The target is methylated-DNA--protein-cysteine methyltransferase from Rhodospirillales, or possibly one domain of it.

Target sequence: MSLIAYNSPVGPLTLFEENGAIVAVEWGWPPESPEPPAPVLEEACRQLEAYFNGSRRDFDLPLAPLGTAFQRKVWAALAAIPYGAVRSYGALAQELGTAPRALGGACGRNPIPIIVPCHRVLGADGRLGGYSGMDGIDTKRFLLRLEGVLD

Starting minibinder: MSFWEKLRELAKKKPEVAALRAQLLSYAEEIKAMKPEFDPNRDESPDNEEDEELEEYLRKRGYSEKEIAYFLSLIRRFFRLKEILKRMIAEQ

All structures and binding outcomes here are predicted by computation, and none has been measured.

## Variant 1: positions 48 and 73

The starting binder is the first template, the design to beat. It takes two mutations, N to Y at position 48 and S to L at position 73. N48, in helix 3, hydrogen-bonds to target R109, while S73, in helix 4, grazes target S132.

The variant underperforms in silico and is dropped. It has no reliably modelled placement on the target. Losing the hydrogen bond may matter, but either mutation could be responsible.

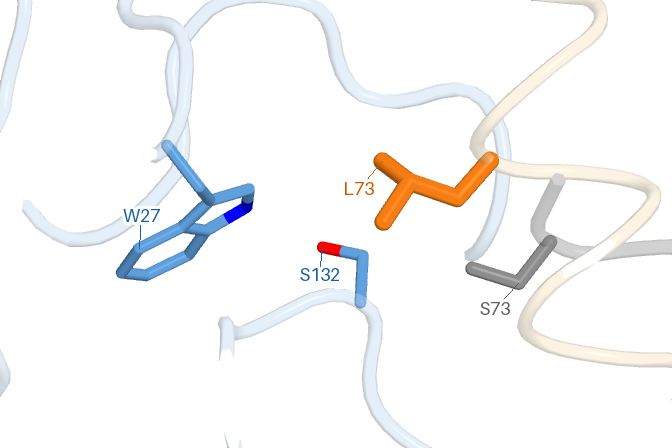
S to L at position 73 with target W27 and S132; close-ups show the old side chain in gray, the new in orange and target residues in blue. Here and below, any dashes link polar atoms that lie close in one sampled model; the text goes by what most predictions agree on, which may be fewer bonds.

## Variant 2: position 16

The mutation is E to Y at position 16, in helix 2, where the glutamate rests against target L3.

This design is predicted to bind worse, so the template stays. Its pose is uncertain, and a poor fit for the bulky ring is only a guess.

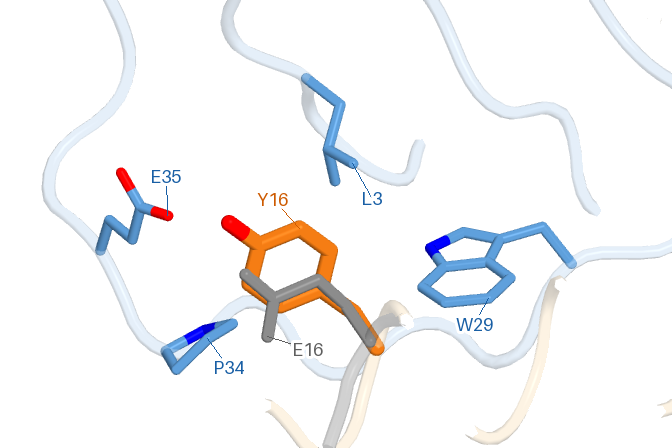
E to Y at position 16, overlaid on the template's pose, with target L3, W29, P34 and E35.

## Variant 3: position 46

P to S at position 46 alters a binder loop residue whose backbone hydrogen-bonds to target R109.

The variant is predicted to bind far worse and is discarded. No dependable pose emerges. Serine has the same backbone carbonyl, so proline may matter because its ring holds the loop in shape.

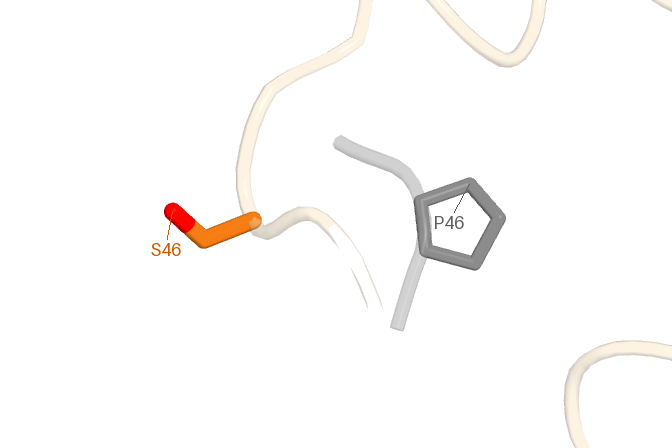
P to S at position 46, overlaid on the template's pose, with no target residue near enough to draw.

## Variant 4: positions 84 and 91

Helix 4 takes I to V at position 84 and E to W at position 91. I84 lies against target M1 and F16. E91 touches M1 and hydrogen-bonds to its backbone, close to the like charge of target E18.

In silico the pair underperforms, and neither mutation is kept. The binder cannot be placed with confidence. Reduced hydrophobic packing or a lost hydrogen bond could outweigh any relief of repulsion.

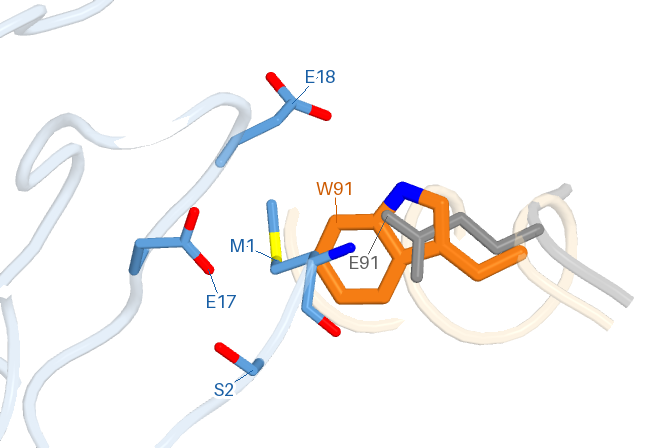
E to W at position 91, overlaid on the template's pose, with target M1, S2, E17 and E18.

## Variant 5: positions 16 and 20

E to L at position 16 comes with L to I at position 20, both in helix 2. The original residues contact target L3 and F16, respectively.

Predicted binding is about the same, and the template stands. L16 still meets target L3, while I20 only brushes L3 and F16. The mutations may each be neutral, or their effects may cancel.

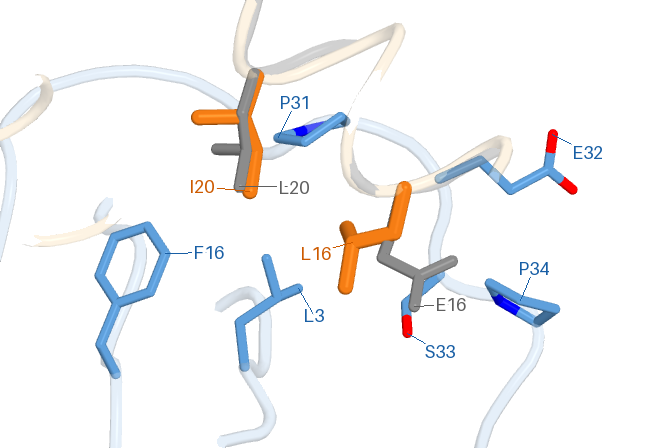
E to L at position 16 and L to I at position 20, with the old binder overlaid on the new pose beside target L3, F16 and P31 through P34.

## Variant 6: position 20

L to V at position 20 shortens a binder side chain that leans on target F16.

The variant outperforms the template in silico by a wide margin and replaces it. V20 keeps the F16 contact, while binder R80 loses a hydrogen bond to the backbone of target N110. A smaller side chain may let helix 2 settle more comfortably, but the contacts do not explain so large a gain.

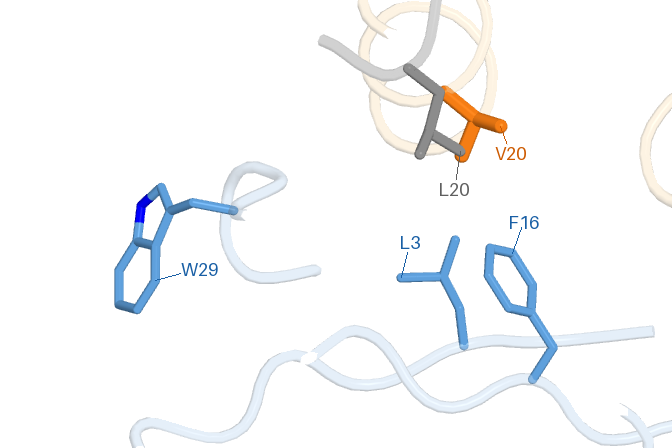
L to V at position 20, with target L3, F16 and W29.

## Variant 7: position 15

The template, now carrying V20, takes P to A at position 15. This helix 2 proline has no lasting contact with the target.

Predicted binding is far worse, so proline stays. There is no trustworthy pose to inspect. P15 may act indirectly, by shaping the helix that presents binder E16, A19 and V20.

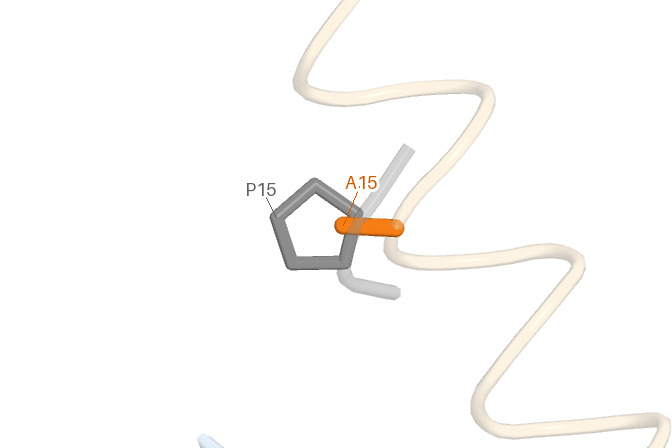
P to A at position 15, overlaid on the template's pose, with no target residue in drawing range.

## Variant 8: position 46

P to E at position 46 puts an acid in the binder loop, where the proline backbone bonds to target R109.

The design underperforms badly in silico and is set aside, with its placement unresolved. Serine and glutamate both fare poorly here, which suggests that the loop depends on proline's rigidity.

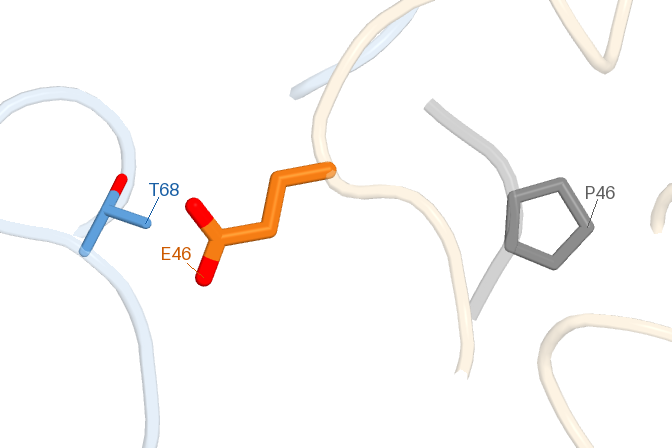
P to E at position 46, overlaid on the template's pose, with target T68.

## Variant 9: position 83

E to K at position 83 reverses a charge on helix 4, where the glutamate just reaches target L66.

The variant is predicted to bind worse and is not kept. K83 makes fuller contact with L66, so packing does not explain the loss. Lysine may sit poorly between the binder's own positive R80 and R87.

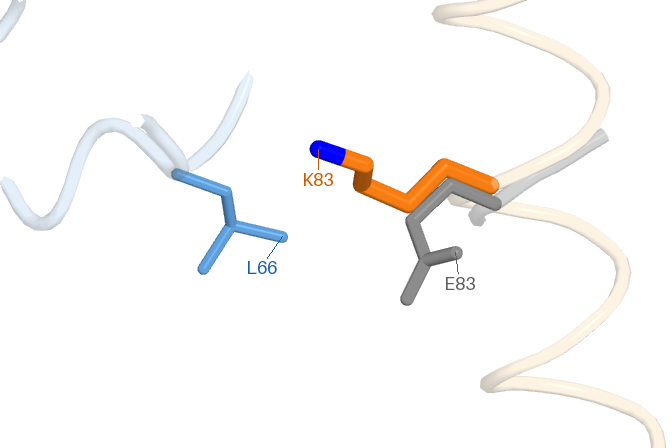
E to K at position 83, with target L66.

## Variant 10: position 70

Y to K at position 70 replaces a helix 4 ring that lightly contacts target G133 and M134.

Predicted to bind better, this variant becomes the template. K70 makes only glancing contact with target D135. A flexible positive side chain may suit the neighbourhood of that acid better than a loosely packed ring, though no salt bridge appears.

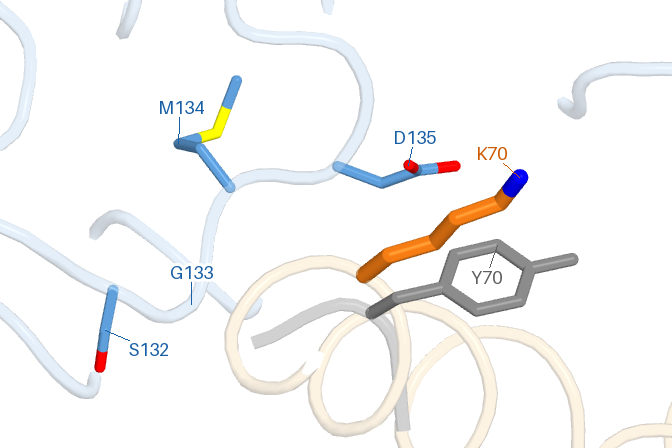
Y to K at position 70, with target S132, G133, M134 and D135.

## Variant 11: positions 28 and 76

A to M at position 28 is paired with R to Y at position 76. A28, in helix 2, has no consistent target partner. R76, in helix 4, lies against target G108 and R109, bringing two positive charges together.

The pair outperforms the template in silico, and both mutations carry forward. Y76 keeps the packing without the repulsion, while M28 stays off the interface. Binder E16 also gains contact with target S33, and binder L81 with target E26. Charge relief is a plausible reason, but neither mutation is tested alone.

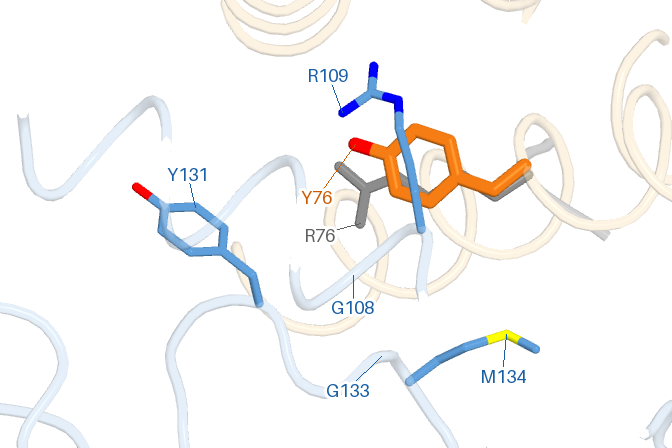
R to Y at position 76, with target G108, R109, Y131, G133 and M134.

## Variant 12: position 83

E to K at position 83 returns, on a template that now includes M28, K70 and Y76. E83 still only skims target L66.

The mutation again underperforms in silico and is dropped. K83 rests against L66 as before. The same result on two templates suggests that the acid is useful, perhaps in balancing the neighbouring binder arginines.

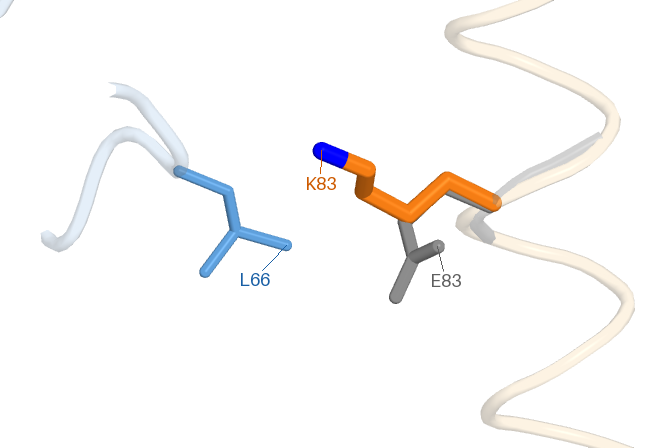
E to K at position 83, beside target L66.

## Variant 13: positions 16 and 70

This variant combines E to L at position 16 with K to I at position 70. E16 contacts target L3 and S33, while K70 has no persistent target contact in this template.

The combination is predicted to bind worse, leaving the template unchanged. L16 retains L3 but not S33, I70 finds no steady partner, and binder L81 loses target E26. Lost packing or exposed hydrophobic surface could be the cost, and the two mutations cannot be separated.

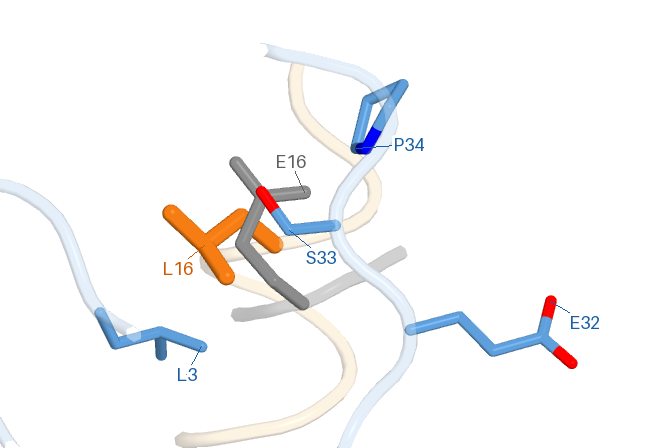
E to L at position 16, with target L3, E32, S33 and P34.

## Variant 14: position 76

Y to D at position 76 substitutes a short acid for the ring lying on target G108 and R109.

In silico the variant underperforms heavily, so tyrosine stays. D76 forms a salt bridge with R109, and binder R77 gains one with target E26, but the ring's packing is gone. Glycine leaves its backbone open to close contact, and covering that surface appears to be worth more than pairing charges.

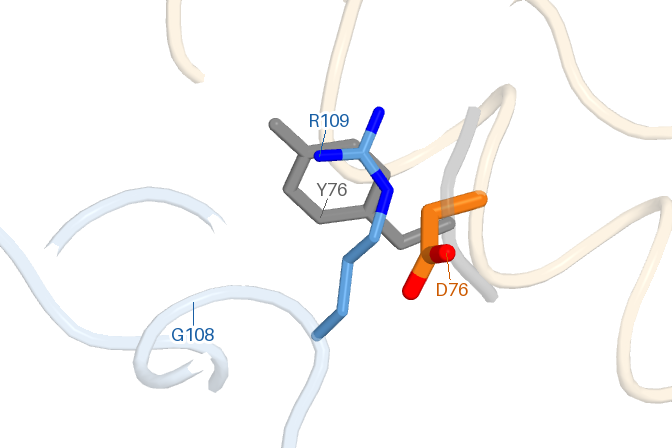
Y to D at position 76, with target G108 and R109.

## Variant 15: positions 66 and 80

Helix 4 receives K to E at position 66 and R to P at position 80. K66 has no regular target contact, whereas R80 forms a salt bridge with target E26 and touches target P111.

The design is predicted to bind worse and is discarded. Neither new residue engages the target. Binder Y27 and R77 pick up target E26, binder L81 loses it, and binder E16 loses target S33. Proline removes a salt bridge and probably distorts the helix, although E66 may contribute too.

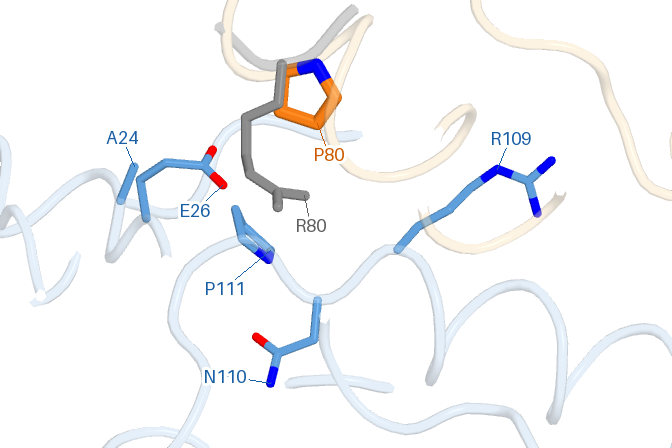
R to P at position 80, with target A24, E26, R109, N110 and P111.

## Variant 16: position 48

N to D at position 48 adds a charge with little change in shape. In this template, N48 only brushes target R101, A102, G105 and R109.

The variant roughly matches the template in silico and is not adopted. D48 makes a salt bridge with R109, while binder E16 loses target S33. Because binder D51 already pairs with R109, another acid may add little.

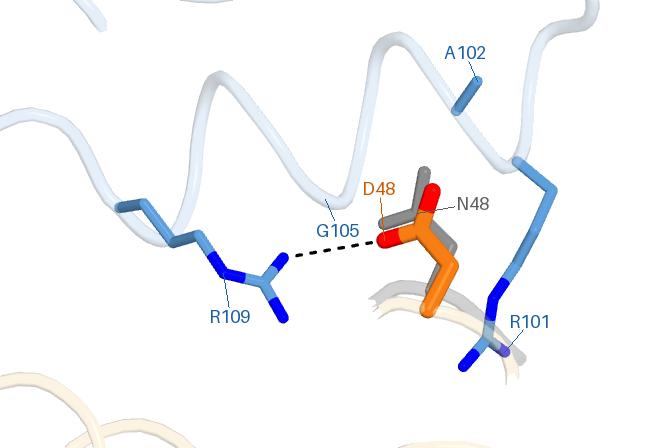
N to D at position 48, with target R101, A102, G105 and R109.

## Variant 17: positions 48 and 76

N to M at position 48 accompanies Y to E at position 76. N48 sits loosely by target R101, A102, G105 and R109, and Y76 covers target G108 and R109.

This variant is predicted to bind far worse and is dropped. M48 settles on A102, E76 both touches R109 and forms a salt bridge with it, and binder E52 adds packing against target R101. Contact with G108 is lost, as with aspartate, which points to the missing ring without ruling out a cost from M48.

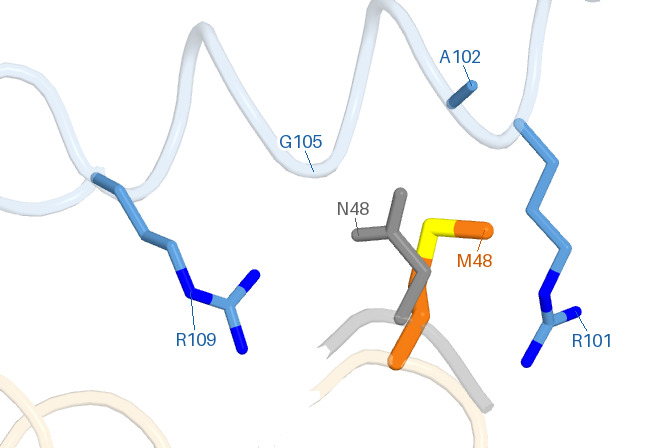
N to M at position 48, with target R101, A102, G105 and R109.

## The final design

Variant 11 is the best overall. It has a confidently modelled interface and is predicted to bind far better than the starting binder. It carries L to V at position 20, A to M at position 28, Y to K at position 70 and R to Y at position 76.

Final sequence: MSFWEKLRELAKKKPEVAAVRAQLLSYMEEIKAMKPEFDPNRDESPDNEEDEELEEYLRKRGYSEKEIAKFLSLIYRFFRLKEILKRMIAEQ

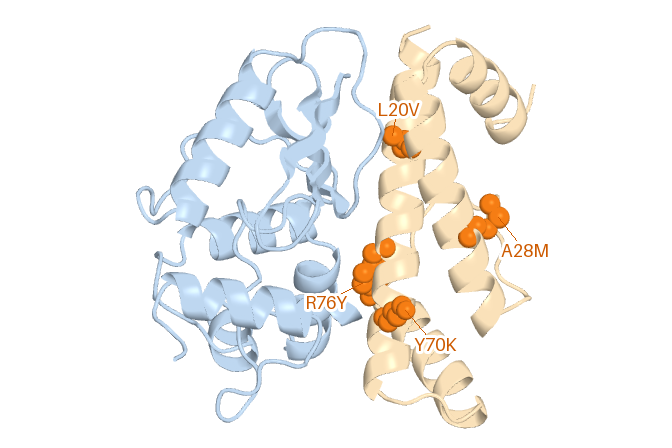
The final complex, with the target in pale blue, the binder in pale orange and side chains that differ from the start as orange spheres.

## What the target wants

The predictions favor hydrophobic cover for target M1 and F16, supplied by binder V20, L81, I84 and M88. At position 20, compact valine does much better than leucine. Alongside, binder E16 meets target L3 and S33, and binder A19 meets target P30 and P31.

Around the target's arginines, the favored design combines acids with packing. Binder E52 and E55 pair with target R101, while binder D51 and the P46 backbone hold target R109. Position 76 does best with an uncharged aromatic ring over target G108 and R109. The target's acids take positive partners, with binder R80 at target E26 and binder R87 at target E18. At the edge of the interface, lysine is preferred to tyrosine at position 70.

The predictions argue against replacing binder P15 or P46, and against tyrosine at position 16, an acid at 76, lysine at 83 and probably proline at 80. An added salt bridge does not by itself improve predicted binding, especially when it comes at the expense of packing.